Mutating a nanobody against a YbjN domain-containing protein

The target, a YbjN domain-containing protein from Catalimonadaceae: MDLLQFLQNLAEELEGSFSEYDEHTSVIVVPMKDGRFQSVQGKIHSLDDQDTKMITFTSKVCPYYHQMDLVDFMTENKKMIFSKFTVDNTFIKTEASVFLEFVSDHNKNFLKDMIHEVAEMADKWEHKLTGLDVF

The starting nanobody binder, numbered sequentially along its chain: QVQLQESGGGLVQAGGSLRLSCKASGITVSGNQMTWYRQAPGKERELVALIAVNGKTYTVDSVKGRFTISRDNVQNTVYLEMNNLKPEDTAVYYCNAEDFREDEEYWGQGTQVTVSS

In silico complex, binder last:
Amino acid sequence: MDLLQFLQNLAEELEGSFSEYDEHTSVIVVPMKDGRFQSVQGKIHSLDDQDTKMITFTSKVCPYYHQMDLVDFMTENKKMIFSKFTVDNTFIKTEASVFLEFVSDHNKNFLKDMIHEVAEMADKWEHKLTGLDVF
Amino acid sequence: QVQLQESGGGLVQAGGSLRLSCKASGITVSGNQMTWYRQAPGKERELVALIAVNGKTYTVDSVKGRFTISRDNVQNTVYLEMNNLKPEDTAVYYCNAEDFREDEEYWGQGTQVTVSS
Repeated sequence: MDLLQFLQNLAEELEGSFSEYDEHTSVIVVPMKDGRFQSVQGKIHSLDDQDTKMITFTSKVCPYYHQMDLVDFMTENKKMIFSKFTVDNTFIKTEASVFLEFVSDHNKNFLKDMIHEVAEMADKWEHKLTGLDVF
Repeated sequence: QVQLQESGGGLVQAGGSLRLSCKASGITVSGNQMTWYRQAPGKERELVALIAVNGKTYTVDSVKGRFTISRDNVQNTVYLEMNNLKPEDTAVYYCNAEDFREDEEYWGQGTQVTVSS
């Protein structure tokens, strides 16, 4: 199965769209509640000197500030099934990784649910934080 | 060096129309996800419309049917066509480019849109 064709089909099943940016980077735009939408980035990378490849799906939640209390995000991680909140230098993100060999028709429903959770939890918490700031 | 420059904002009466432009340099609008955001006074910046690399467009429900995002790859410019404007659309509108390959994003300085009743 061509990986790009699989991801395009999977994006269609999520009622979204797929864009390839380069050989290692793709984005799925996923529709969310209330006519919102969330971008999920998929990046392919290799483990060290091995031929094993992984794809990591991420979505941005909000900018990270050094004063920010992360306990709520860590608490929510206990409830999430496929993905977790993570912090890089600039953003809080939702994130899930799988071996690239796992990306196939056999595992399609698992991958769809995983990508949907990545998008949904990023959208939910981004929207929740925006609501708090309007006070 | 990447630059995004918005233009086309201004004062307009309710029911009127404006066309915002975002001229890009240092990147291509066809090679990146381009997004319009807006920020009203006292509110957080919110996504308004997005055009993906594949050309598919998305708009949030509050502006669906009234706003249209598009791009001109020759002029390297993204547009936001805003029709039937309402006072609630009053905000500073920002152009954003996201380069997912390099995990970089770029912002313009914003253009003010003011809709009077």

Every structure and every effect on binding described here is computed, not measured.

1. What does phenylalanine in place of Glu105 do in the binder's CDR3 loop? It is predicted to improve binding, and this variant becomes the working design. A salt bridge to target Lys60 gives way to packing against target Phe135, and binder Asp61 gains a backbone hydrogen bond with target Asp34. The charge may be dispensable because binder Glu98 also pairs with that lysine.

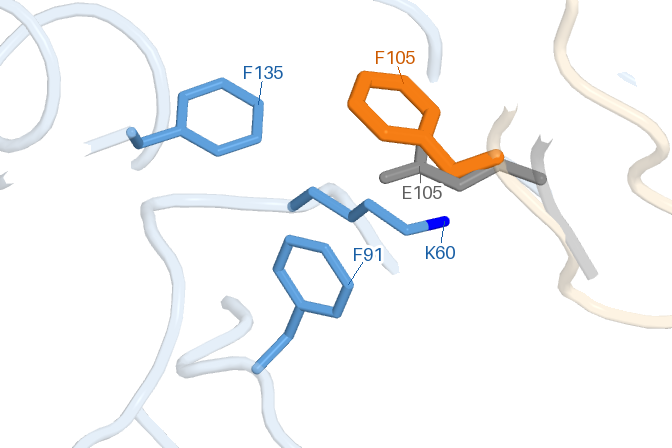
Phenylalanine (orange) in place of Glu105 (gray), with target Lys60, Phe91 and Phe135 in blue. Here and below, any dashes link polar atoms that lie close in one sampled model; only those that persist from model to model count as bonds in the text.

2. How does tryptophan in place of Phe100, also in CDR3, fare? It comes out far behind in the prediction and is dropped. The phenylalanine rests against target Tyr21, Val27, Ser39 and Gln41, while its backbone hydrogen-bonds to target Gln41 and Lys43. The variant cannot be placed reliably on the target, perhaps because the double ring is too large.

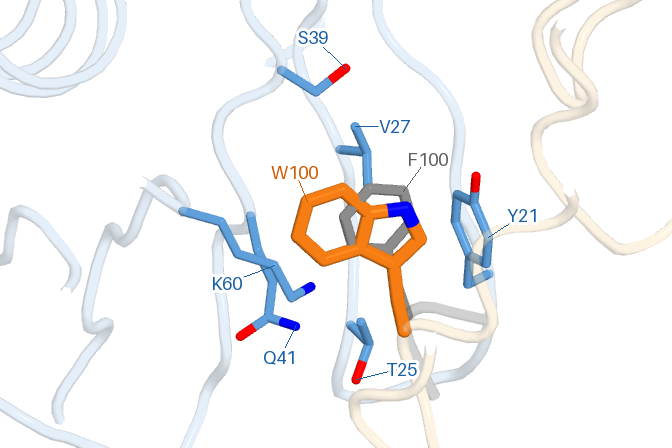
Tryptophan in place of Phe100, with target Tyr21, Val27, Ser39 and Gln41.

3. What about tyrosine in place of Thr59, in CDR2? It is expected to hurt, so threonine stays. Either residue only grazes target Gly35 and Phe37, which explains little. Elsewhere, binder Gln33, Asn54 and Asp61 lose backbone hydrogen bonds to the target, suggesting an indirect cost.

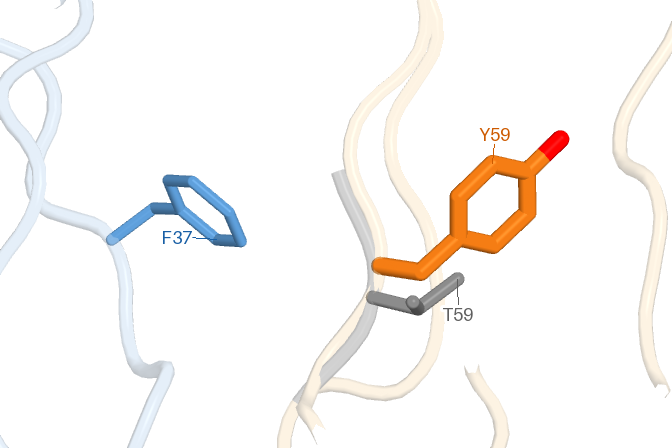
Tyrosine in place of Thr59, with target Phe37.

4. What follows from tyrosine in place of Val53, in the same loop? It is computed to be strongly unfavorable and is discarded. Valine sits against target Tyr21, whereas the variant yields no dependable model of the complex. A compact side chain probably fits here where a large ring cannot.

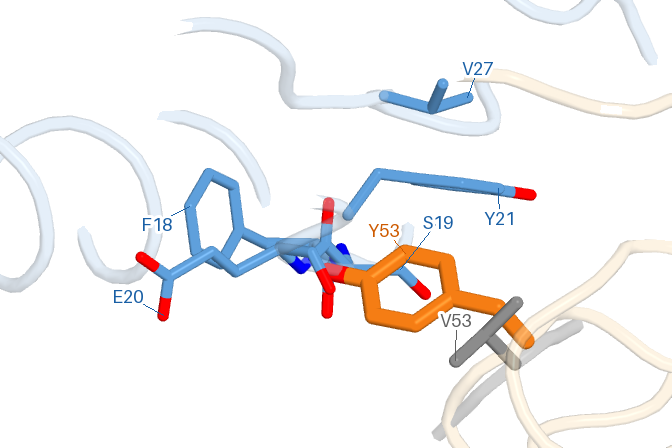
Tyrosine in place of Val53, laid onto the earlier design's pose, with target Ser19, Glu20 and Tyr21.

5. How does asparagine in place of Thr59 compare? It comes out about level in the prediction, and the working design keeps threonine. Both small polar residues merely brush target Gly35 and Phe37. Binder Gln33 loses its backbone hydrogen bond to target Tyr21, apparently at little cost.

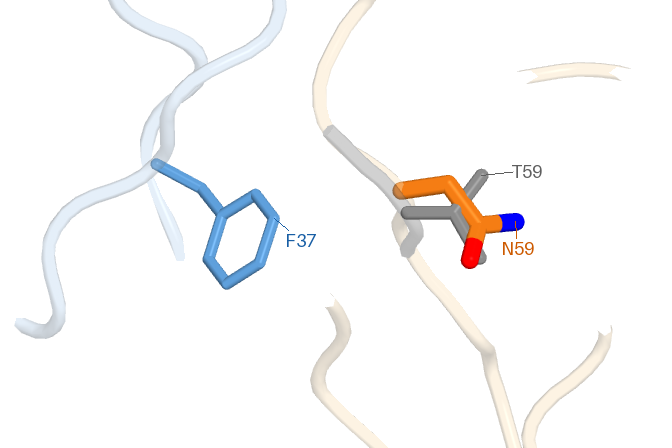
Asparagine in place of Thr59, with target Phe37.

6. What happens with phenylalanine in place of Tyr58, next door in CDR2? It is expected to help and is carried forward. Removing the hydroxyl gives up hydrogen bonds to target Ser17, but the ring still meets target Ser17, Val29 and Phe37 and now touches target Gly16. This partly nonpolar patch may suit a plain ring, since a hydroxyl's bonds do not always repay the cost of shedding water.

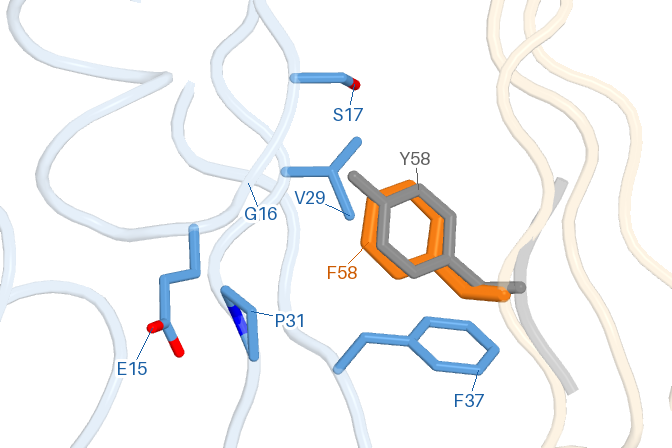
Phenylalanine in place of Tyr58, with target Gly16, Ser17, Val29 and Phe37.

7. What comes of pairing lysine in place of Gly31, in CDR1, with aspartate in place of Asn54, in CDR2? The pair is computed to be favorable, and both join the working design. Binder position 31 still only skims target Tyr21, and the aspartate keeps asparagine's hydrogen bonds to target Phe18 and Ser19. Binder Phe105 gains contact with target Lys60, while binder Arg101 loses contact with target Asp22. These shifts do not clearly explain the gain, and neither mutation can be credited alone.

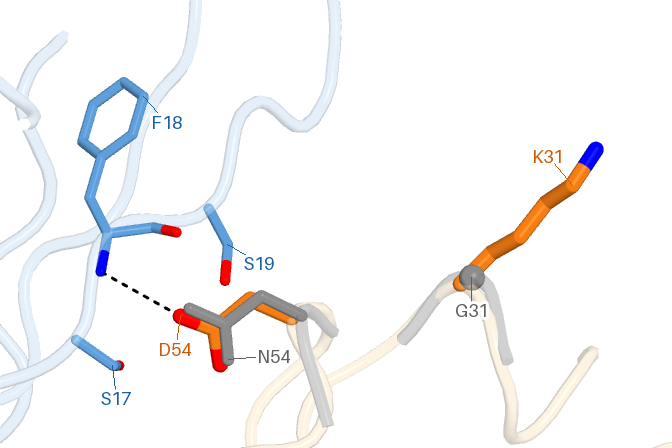
Aspartate in place of Asn54 and lysine in place of Gly31, with target Ser17, Phe18 and Ser19.

8. And phenylalanine in place of Asp54? It is predicted to impair binding severely, so aspartate remains. The ring leans on target Ser19, but the hydrogen bonds to that residue and to the backbone of target Phe18 disappear, and binder Leu50 loses contact with target Phe37. This target strand seems to prefer a small polar partner.

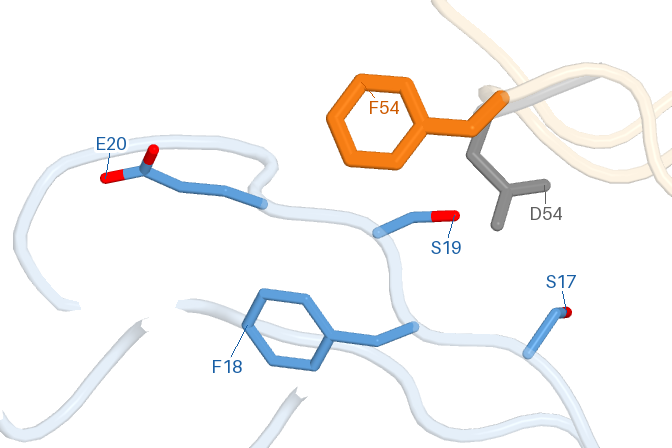
Phenylalanine in place of Asp54, with target Ser17, Phe18, Ser19 and Glu20.

9. What does tyrosine in place of Phe58 do in the present background? It falls far behind in the prediction, and phenylalanine stays. The tyrosine hydrogen-bonds to the backbone of target Ser17 but no longer packs against it or target Gly16. Binder Asp54 also loses its bond to the backbone of target Phe18, which may be why the penalty exceeds the earlier gain from removing the hydroxyl.

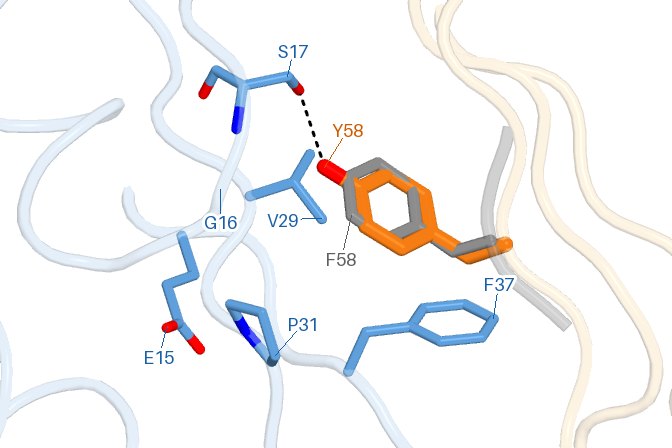
Tyrosine in place of Phe58, with target Gly16, Ser17, Val29 and Phe37.

10. How does CDR3 respond to aspartate in place of Arg101 plus serine in place of Asp103? The combination is expected to hurt greatly and is set aside. The arginine lies against target Tyr21, bonds to its backbone, and uses its own backbone to bond to target Lys43. Binder Asp103 hardly reaches target Lys93. Losing arginine looks the likelier cause, but the variant has no trustworthy bound structure to check.

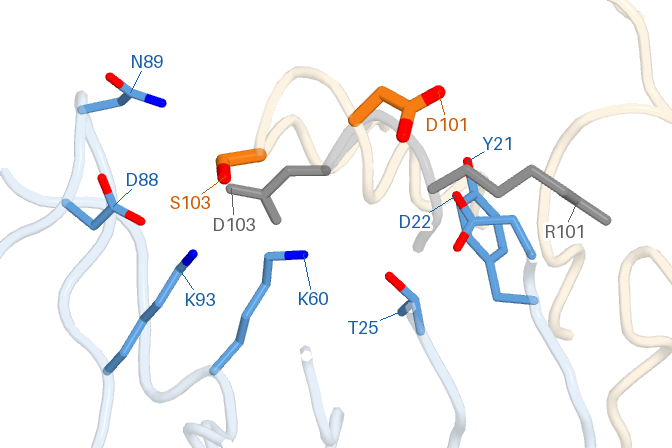
Aspartate in place of Arg101 and serine in place of Asp103, with target Tyr21, Asp22 and Lys93.

11. What about leucine in place of Phe58 with methionine in place of Phe100? Together they are computed to be highly unfavorable, and neither is kept. The first ring covers target Val29 and Phe37, the second target Tyr21 and Val27, and without them no convincing bound arrangement emerges. Both replacements are hydrophobic, so shape probably matters at one or both sites.

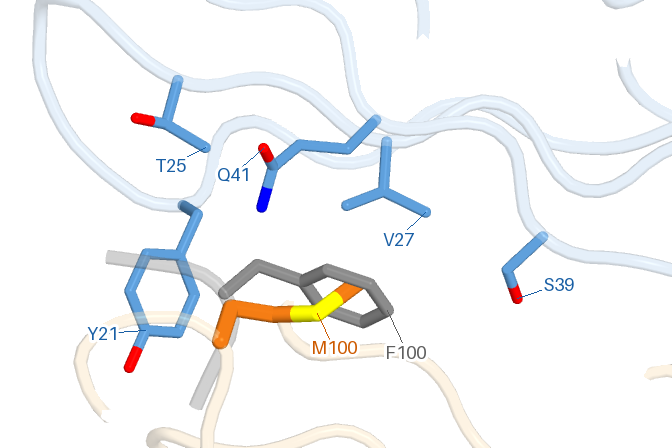
Methionine in place of Phe100, with target Tyr21, Val27 and Gln41.

12. What is the effect of valine in place of Phe100? It is predicted to impair binding, leaving the working design unchanged. Valine still touches target Tyr21, Val27 and Gln41, but the backbone hydrogen bonds to target Gln41 and Lys43 vanish, as do binder Arg101's bonds to target Tyr21 and Lys43. Given the tryptophan result, phenylalanine may be just the size to seat this loop.

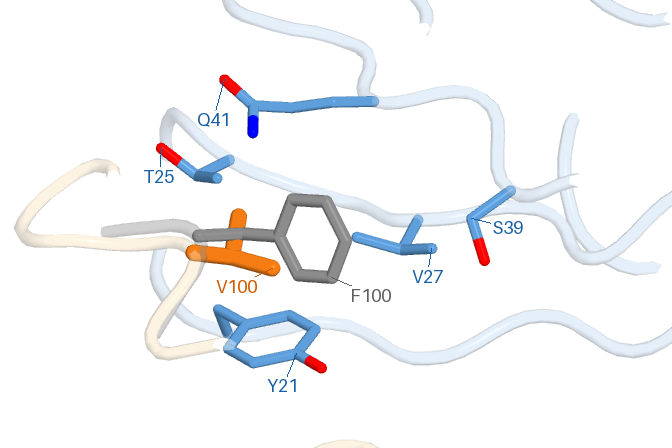
Valine in place of Phe100, with target Tyr21, Val27 and Gln41.

13. Where does proline in place of Phe58, combined with isoleucine in place of Thr59, land? It lands well behind in the prediction, a large setback that is not kept. Of the ring's partners, proline retains only target Phe37, which the isoleucine scarcely reaches. Binder Leu50 also loses that contact. Reduced packing and proline's backbone constraints are plausible causes, though isoleucine may contribute.

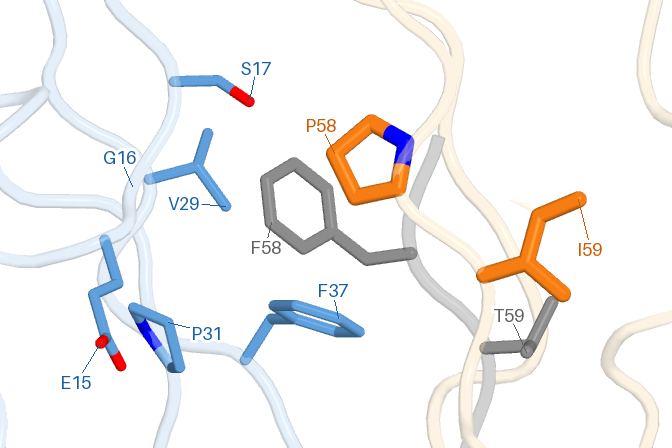
Proline in place of Phe58 and isoleucine in place of Thr59, with target Ser17, Val29 and Phe37.

14. How does serine in place of Arg101 fare on its own? It is computed to be unfavorable, so arginine stays. Serine hydrogen-bonds to target Asp22 but gives up the contacts with target Tyr21 and Lys43, and neighboring binder Phe100 loses its backbone bonds. The arginine seems to help hold this stretch of CDR3 against the target.

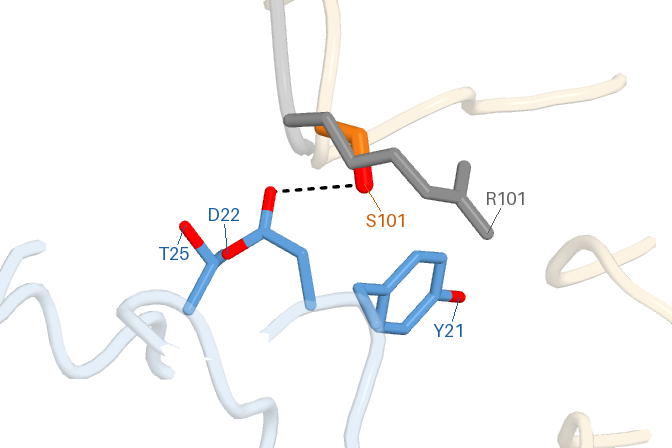
Serine in place of Arg101, with target Tyr21, Asp22 and Thr25.

15. What results from phenylalanine in place of Arg101 alongside tyrosine in place of Asp103? The pair is predicted to impair binding sharply and is dropped. The new rings meet target Tyr21 and Lys60, respectively, but the arginine's hydrogen bonds are gone, along with those from binder Asp54 to target Phe18 and binder Asp61 to target Asp34. Packing apparently fails to compensate, though each mutation's share is unknown.

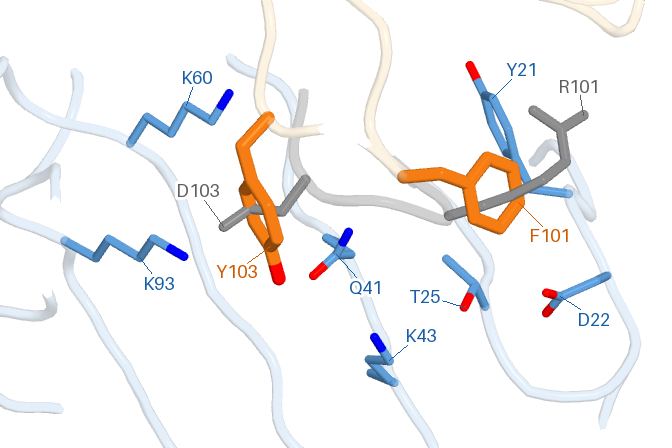
Phenylalanine in place of Arg101 and tyrosine in place of Asp103, with target Tyr21, Lys43 and Lys60.

16. What about tryptophan in place of Thr59 with isoleucine in place of Arg101? This variant is expected to hurt and is not adopted. Tryptophan, like threonine, makes only glancing contact with target Gly35 and Phe37. Isoleucine rests on target Tyr21, Asp22 and Thr25 without the arginine's hydrogen bonds. Their loss may matter, but tyrosine alone at binder position 59 is also unfavorable, so either mutation could be responsible.

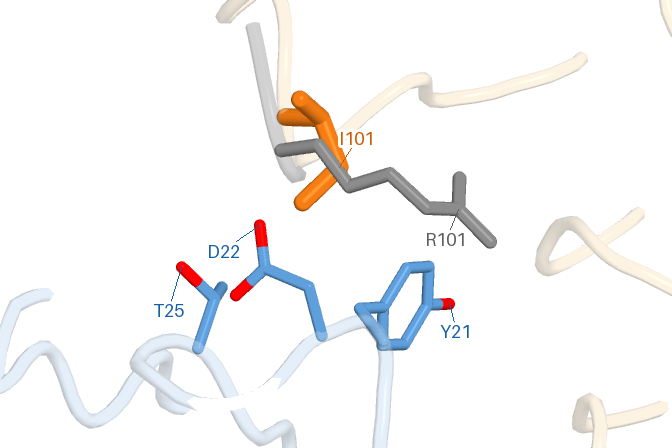
Isoleucine in place of Arg101, with target Tyr21, Asp22 and Thr25.

The best design overall is variant 7, which carries Lys31, Asp54, Phe58 and Phe105 and comes out far ahead of the start in the prediction: QVQLQESGGGLVQAGGSLRLSCKASGITVSKNQMTWYRQAPGKERELVALIAVDGKTFTVDSVKGRFTISRDNVQNTVYLEMNNLKPEDTAVYYCNAEDFREDEFYWGQGTQVTVSS

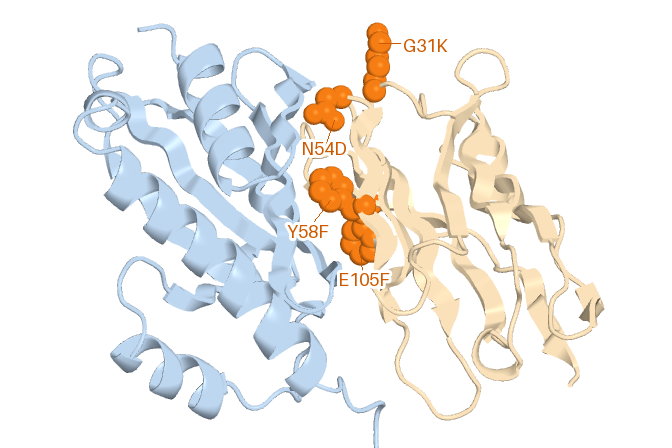
The final complex, with the target pale blue, the binder pale orange and side chains that differ from the start as orange spheres.

The predictions favor a binder that combines close aromatic packing with hydrogen bonds along the target's strands. In CDR3, that means Phe100 against target Tyr21, Val27 and Gln41, with Arg101 beside it bonding to target Tyr21 and Lys43. Binder Phe105 is preferred to glutamate and, in the final model, meets target Lys60 and Phe91, while binder Glu98 supplies the salt bridge.

In CDR2, they favor compact Val53 against target Tyr21, a small polar residue at 54 facing target Phe18 and Ser19, and Phe58 over target Val29 and Phe37. They argue against bulky rings at binder positions 53, 54 and 59, a hydroxyl on the ring at 58, a larger or smaller side chain at 100, and giving up the arginine at 101.